# Mutating a minibinder against a TfoX N-terminal domain-containing protein

The target was the TfoX N-terminal domain-containing protein from *Magnetospirillum*.

Target sequence: MSRKPKGPSSEDQAAAGLAHELFSDLGPIRMRRMFGGAGLYCGELFFAIILDGVLYLKGDGDSADDYRAAGSEAFTWHNPKTGKDVTMNFFTLPEDAVDDADRALDWGRVALAAAMRAGMRNGGR

Starting binder sequence: SEEEEEELKEAIRGLIDFIRIGLEDLKEQLEDNEKIMKKVERLSKRLDRIVRKFEKGEASLEEIFDMLVKLLRAVMKVYESAISQ

Co-folded model of the target and the binder:
């Protein structure tokens, strides 16, 4: 159960601090350990994840093209036999959002919208 | 190619480890939630079966990879539902 270090890496802590700085105007941000990193919640909505010091925002079919157009990279598992990536619909924060608070909040709202759509599908199960 | 095959095996090992950590983190945080823990138990058994197939060569590497991706997605859904309860 405790085979991994209990504290997050310095890179994970830096990514968490950035996320609080960029997204606190959306509402209170809560964190939960997941996959050895951290999942970020605004209210009950899981909208971002930190893995290996990288902050990813939640996307879906409605938003994936917007993330890609902004230069974001999807969190993927590469399949060398097919030569294609299998995406988990999480996207790196666009770099221009780091220095532009209004752009960061806009991307946070995109991630929350994706989380709300996912919640509506899960709730209807 | 042989190089692509070895890369896929490494991706499979990494994905197995990633899923295992995700399931362990759920156990540690939500052990008091019976519905979640039943899901975690079922997903853990799925992982064990996939790992056995991988180790015994009972399925192609692409089939193993696809099964693990589906399993990862199922684990992610538990995280989504567990927090939104």
């Amino acid at each position: 159960m405790s085979r991994k270090p209990k504290g997050p890496s310095s890179e994970d802590q830096a990514a968490a601090g950035l996320a609080h700085e960029l997204f606190s105007d959306l509402g209170p941000i809560r964190m939960r350990r997941m996959f050895g990193g951290a999942g970020l919640y605004c209210g009950e909505l899981f909208f971002a994840i930190i893995l290996d010091g990288v902050l990813y925002l939640k996307g879906d079919g409605d938003s994936a093209d917007d993330y890609r157009a902004a230069g974001s990279e999807a969190f993927t598992w590469h399949n060398p036999k097919t030569g294609k990536d299998v995406t988990m619909n999480f996207f790196t924060l666009p770099e221009d959002a780091v220095d532009d608070a209004d752009r960061a909040l806009d991307w946070g709202r995109v991630a929350l919208a994706a989380a709300m759509r996912a919640g509506m599908r899960n709730g209807g199960r | 190619s042989e190089e692509e095959e070895e890369e896929l095996k490494e991706a499979i090992r990494g994905l197995i480890d990633f899923i295992r950590i995700g399931l362990e983190d759920l156990k540690e945080q939500l052990e008091d939630n019976e519905k979640i823990m039943k899901k975690v138990e079922r997903l853990s058994k799925r992982l064990d079966r996939i790992v056995r197939k991988f180790e015994k060569g009972e399925a192609s590497l692409e089939e193993i990879f696809d099964m693990l991706v589906k399993l990862l997605r199922a684990v992610m859904k538990v995280y989504e539902s567990a927090i939104s309860q």

Every structure and every change in binding was computed, not measured.

## 1. V75L

V75L, in helix 3 of the starting binder, left predicted binding about the same. Valine and leucine both rested against target Phe35, so the larger aliphatic side chain fitted but found no new partner. The starting design remained the template, the best design so far on which each mutant was built.

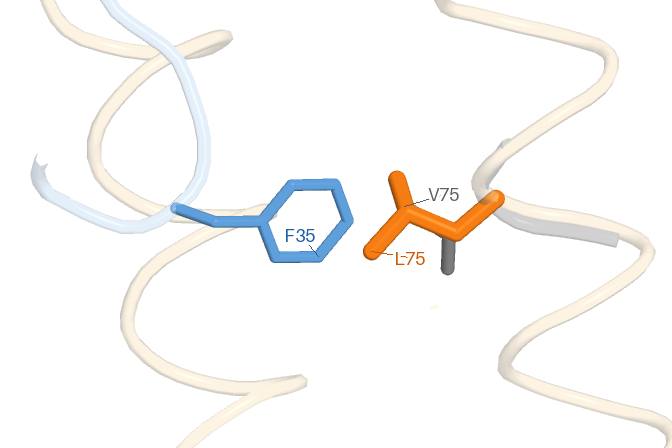
V75L beside target Phe35, with the old side chain gray, the new one orange and the target residue blue. Here and below, any dashes link polar atoms that lie close in one sampled model; the discussion ignores those that don't recur across predictions.

## 2. D25E

D25E, in helix 1, gave a predicted loss and was dropped. Binder Asp25 lay against target Arg33 and Met34 and hydrogen-bonded to the backbone of Phe35 and Gly36, a good use of a carboxylate, which readily accepts bonds from backbone amides. Glutamate kept all this and also pressed on target Phe35, while target Met88 switched partners from binder Arg73 to Met76. These contacts did not explain the loss.

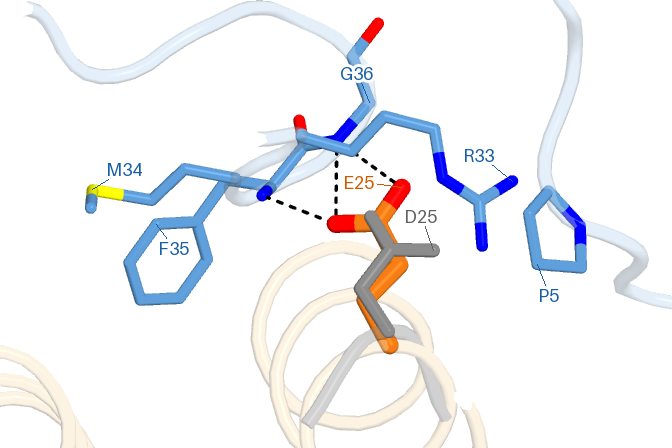
D25E with target Pro5, Arg33, Met34, Phe35 and Gly36.

## 3. L8F

With L8F, early in helix 1, the modelled interface was no better or worse. Leucine touched target Pro80, and the broader phenyl ring also reached Asn79 and Lys81. Covering these polar residues may have offered little to an aromatic group. The template kept Leu8.

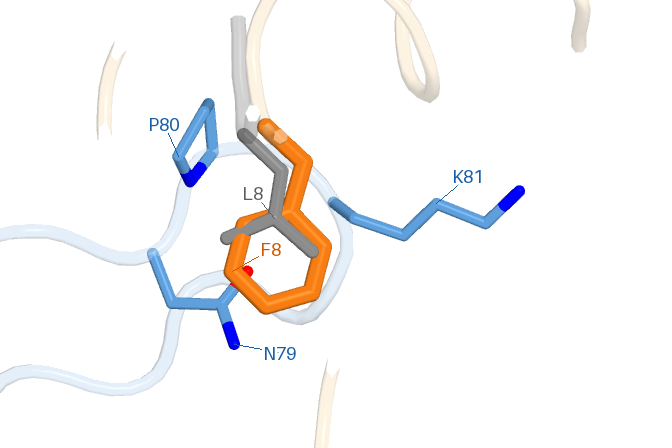
L8F with target Asn79, Pro80 and Lys81.

## 4. A11W, I21Y, D25V and V69W

The mutant combining A11W, I21Y and D25V in helix 1 with V69W in helix 3 was far less likely to bind, by the model, and was discarded. In the template, Ala11 grazed target Trp77 and His78, Ile21 met target Phe35, and Val69 met target Val86. The mutant could not be placed reliably, so its contacts were unknown. Three bulky aromatics may have crowded the interface, and valine could not supply the hydrogen bonds of binder Asp25, but no one mutation could be blamed.

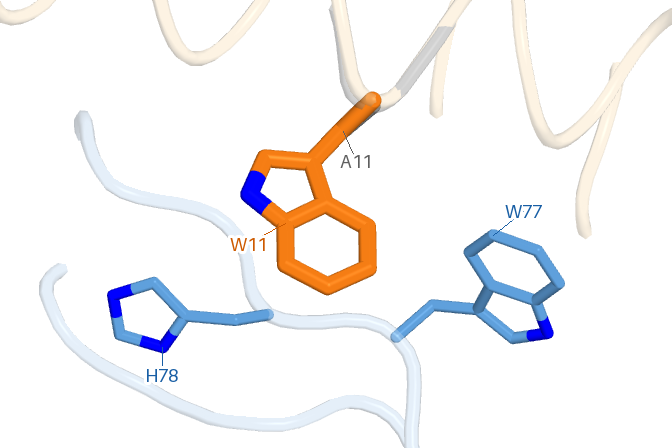
A11W with target Trp77 and His78, the mutant superimposed on the template's pose.

## 5. Y79I

Y79I, late in helix 3, caused a large predicted loss by itself. Binder Tyr79 had lain against target Met34 and Phe35, whereas the isoleucine mutant had no dependable binding orientation. A short, branched side chain probably could not replace a broad ring against methionine and phenylalanine. The template retained Tyr79.

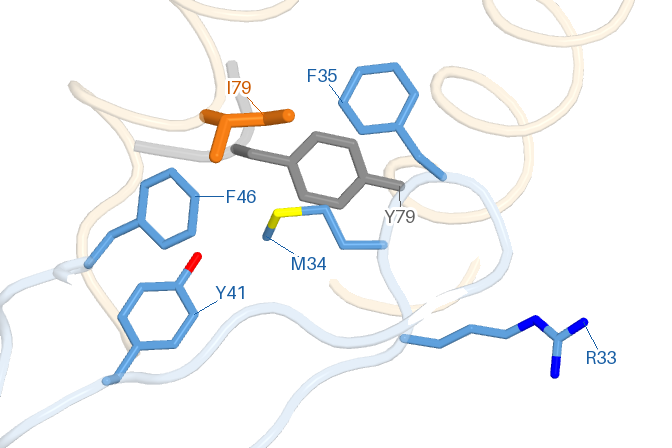
Y79I with target Arg33, Met34, Phe35, Tyr41 and Phe46.

## 6. G14K

The modelled interface improved with G14K, in helix 1, and this mutant became the template. Glycine and lysine both only brushed target Trp77, leaving the gain unexplained by contacts. Lysine favors helices more than glycine does, so it may have steadied the binder itself.

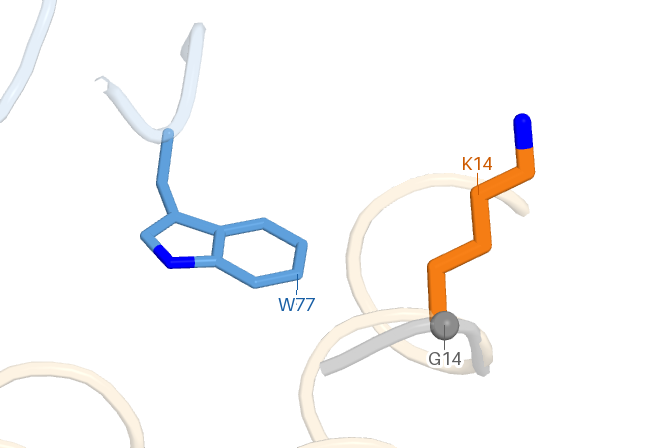
G14K near target Trp77.

## 7. L8E

L8E made no clear difference to predicted binding and was not kept. In this template Leu8 touched target Pro80 and Lys81. Glutamate instead lay against target Asn79 and Lys81 and hydrogen-bonded to Asn79. Binder Glu62 lost its own bond to that asparagine but reached target Thr82, and binder Asp66 gained a salt bridge to target Lys84. These exchanges may have cancelled out.

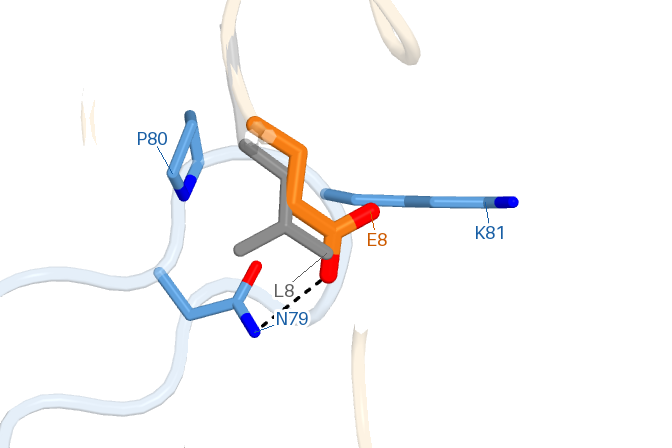
L8E with target Asn79, Pro80 and Lys81.

## 8. F18I

With F18I, midway along helix 1, the modelled interface deteriorated. Binder Phe18 spanned a hydrophobic patch made of target Phe35, Leu51, Phe75 and Trp77, of which isoleucine reached only Phe35 and Trp77. A salt bridge from binder Glu28 to target Arg33 also disappeared. The ring seemed to fill this largely aromatic patch better, and it stayed.

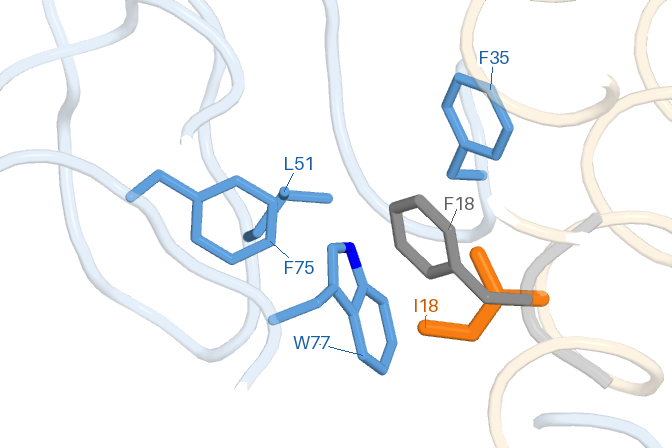
F18I among target Phe35, Leu51, Phe75 and Trp77.

## 9. E24L

E24L, in helix 1, was about as likely to bind as the template, by the model. Glutamate had no consistent target partner, while leucine met Pro5 near the target's N terminus. That small nonpolar contact apparently added little, and the mutation was set aside.

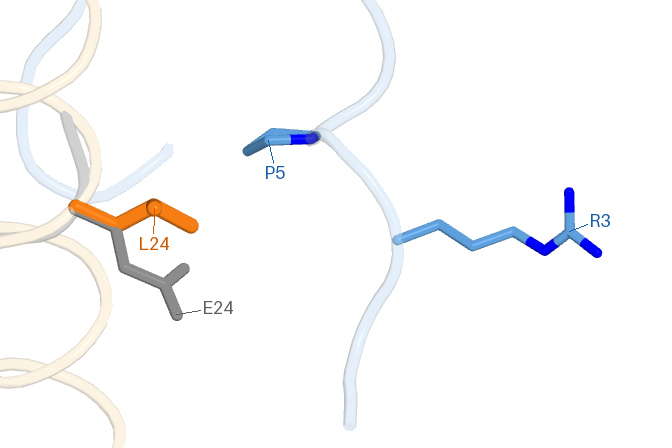
E24L with target Arg3 and Pro5.

## 10. S84P

S84P, in the binder's C-terminal loop, brought a predicted gain and entered the template. Serine had touched target Glu44, but proline settled against the target's strand residues Arg30, Met31 and Tyr41. Binder Gln29 and the backbone of binder Ala82 gained hydrogen bonds to target Arg32, and binder Lys77 reached target Asn122. In exchange, binder Glu28 lost its salt bridge to target Arg33, and binder Ile83 left target Tyr41. Proline's rigid, nonpolar ring plausibly held the tail against the strands.

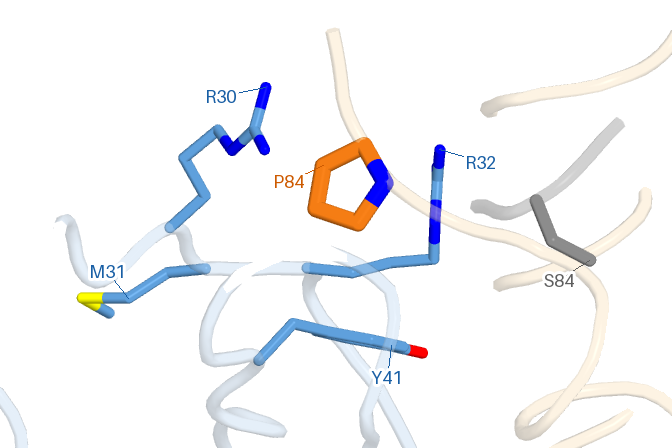
S84P with target Arg30, Met31, Arg32 and Tyr41, the old binder superimposed on the new pose.

## 11. A11G

Neither a predicted gain nor a loss came from A11G, which was not retained. Alanine skimmed target His78 and glycine skimmed target Trp77, so little packing was at stake. Elsewhere, binder Glu28 regained its salt bridge and binder Phe65 reached target Val86, while binder Lys77 left target Asn122.

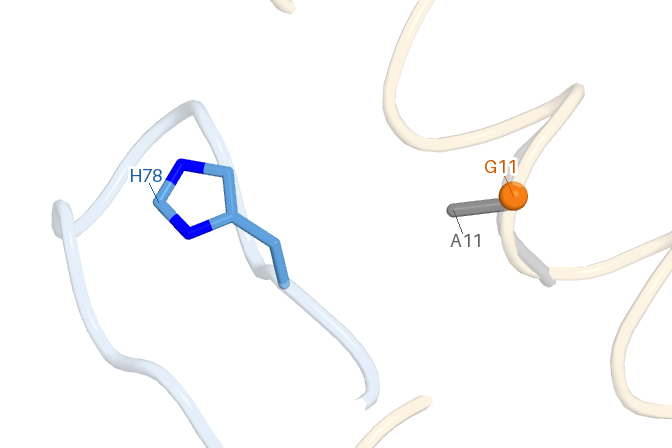
A11G near target His78.

## 12. L15M

The modelled interface held steady with L15M, in helix 1. Both side chains lay against target Trp77, suggesting that its indole ring accepted either a branched or a flexible hydrophobic partner. The template kept leucine.

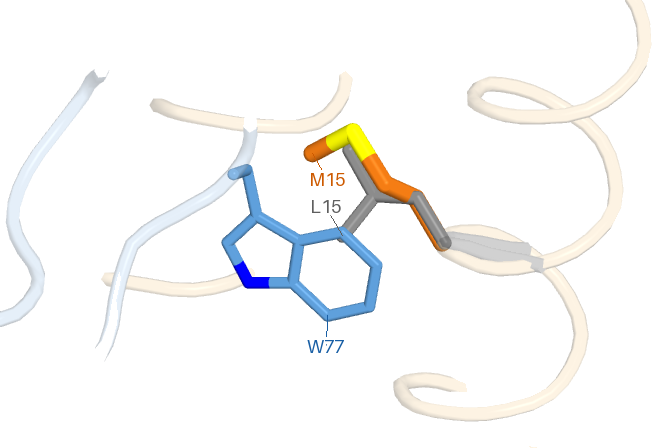
L15M beside target Trp77.

## 13. E7G, D25I, V75E and I83T

Together, E7G, D25I, V75E and I83T produced a large predicted loss and were discarded. The binder adopted a different pose. Its Gly7 lost the contact with target Pro80. Its Ile25 lay against target Phe90, giving up aspartate's salt bridge to target Arg33 and bonds to the Phe35 and Gly36 backbone. Binder position 75 left target Phe35 and only grazed Met88, while binder position 83 left target Glu44 and only grazed Asn122. Removing a polar anchor and putting a charge at a hydrophobic contact were both plausible causes, though neither was tested alone.

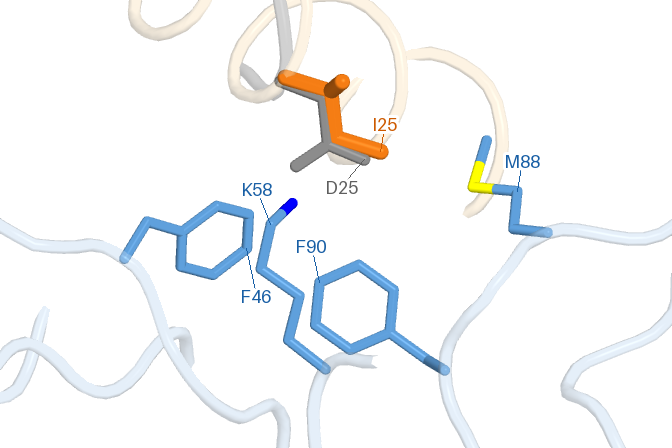
D25I with target Phe46, Lys58, Met88 and Phe90, the old binder superimposed on the new pose.

## 14. A11T, D25E, V69G and I83A

Together, A11T, D25E, V69G and I83A produced a predicted gain, and all four entered the template. Binder Thr11 packed against target Trp77, where alanine had only skimmed His78. Binder Glu25 kept aspartate's interactions and added a hydrogen bond to the backbone of target Met34. Binder Gly69 nearly lost touch with target Val86, and binder Ala83 met target Tyr41 as well as Glu44.

Binder Glu4 also took over target Pro80 and Lys81 from binder Leu8, which moved to target Asn79, and binder Leu72 left target Met88. D25E alone had been a predicted loss on an earlier template, so its extra bond could not be assumed to explain the gain. The credit belonged to the combination.

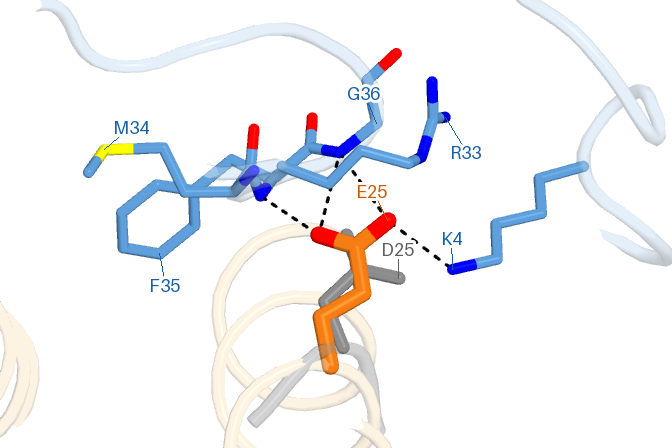
D25E with target Lys4, Arg33, Met34, Phe35 and Gly36.

## 15. A83V

A83V, in the C-terminal loop, left the binder about as likely to bind, by the model. Valine kept alanine's contact with target Glu44 but lost the one with Tyr41, which suggested that this contact mattered little. The template was unchanged.

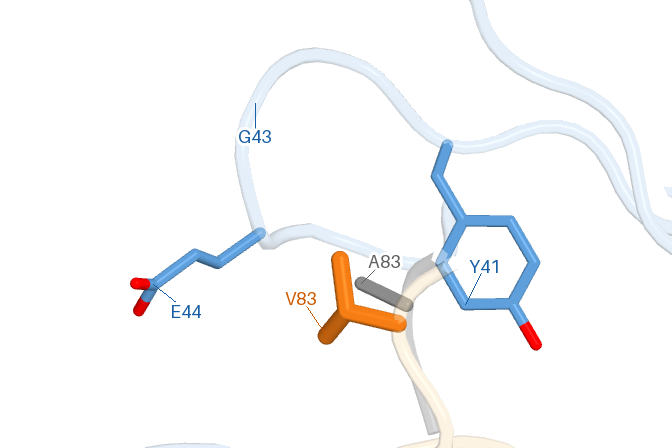
A83V with target Tyr41, Gly43 and Glu44.

## 16. L8F

L8F, repeated on the current template, was again neutral in the prediction and was not kept. Leucine now touched only target Asn79, and phenylalanine added Pro80 and Lys81. Binder Glu4 lost those same two partners, so the ring seemed mostly to replace existing contacts, although binder Leu72 regained target Met88.

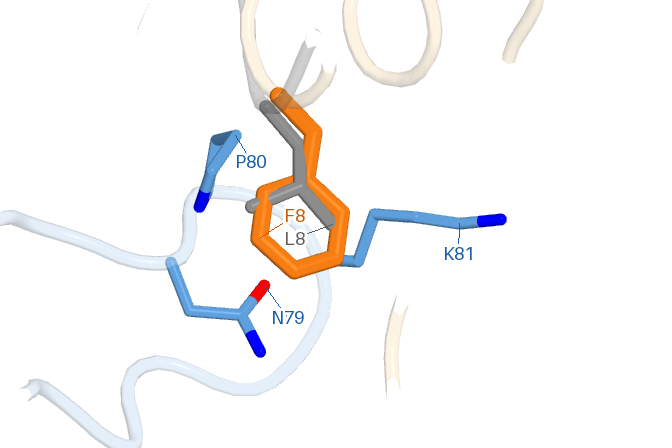
L8F with target Asn79, Pro80 and Lys81.

## The resulting design and what the target favored

Mutant 14 was the best design, carrying A11T, G14K, D25E, V69G, I83A and S84P. Its interface was predicted with confidence, and by the model it was far more likely to bind than the starting design.

Final sequence: SEEEEEELKETIRKLIDFIRIGLEELKEQLEDNEKIMKKVERLSKRLDRIVRKFEKGEASLEEIFDMLGKLLRAVMKVYESAAPQ

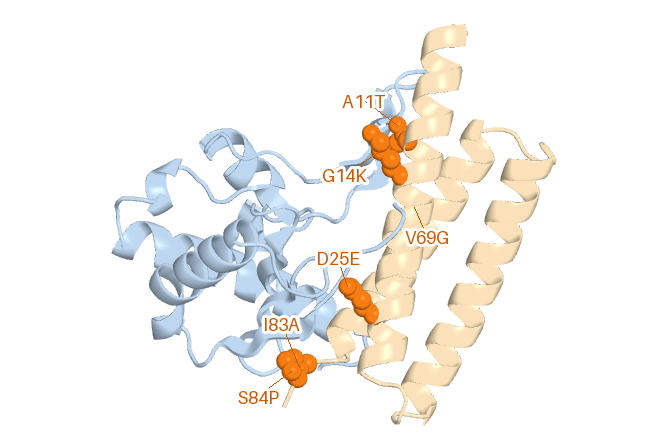
The final complex, with the target pale blue, the binder pale orange and side chains that differ from the start as orange spheres.

The predictions favored a hydrophobic face covering target Phe35 and Trp77, built from binder Leu15, Phe18, Ile21, Phe65, Leu72, Val75, Met76 and Tyr79. Aromatic rings were preferred to isoleucine at binder positions 18 and especially 79, whereas positions 15 and 75 tolerated a similar hydrophobic residue.

Beside that face, the favored designs had a carboxylate at binder position 25 to engage the target backbone around Phe35 and Gly36. Aspartate did better in the only direct comparison, though glutamate belonged to the best combination. The model also preferred lysine to glycine at binder position 14, and proline at 84 against target Arg30 and Tyr41. Extra contacts from binder positions 8 and 24 brought no clear predicted benefit.

By these predictions, the main thing to avoid was losing the ring at binder position 18 or 79. Less certainly, since the evidence came from combined mutations, they also argued against a nonpolar residue at 25, a charge at 75, and bulky aromatics together at 11, 21 and 69.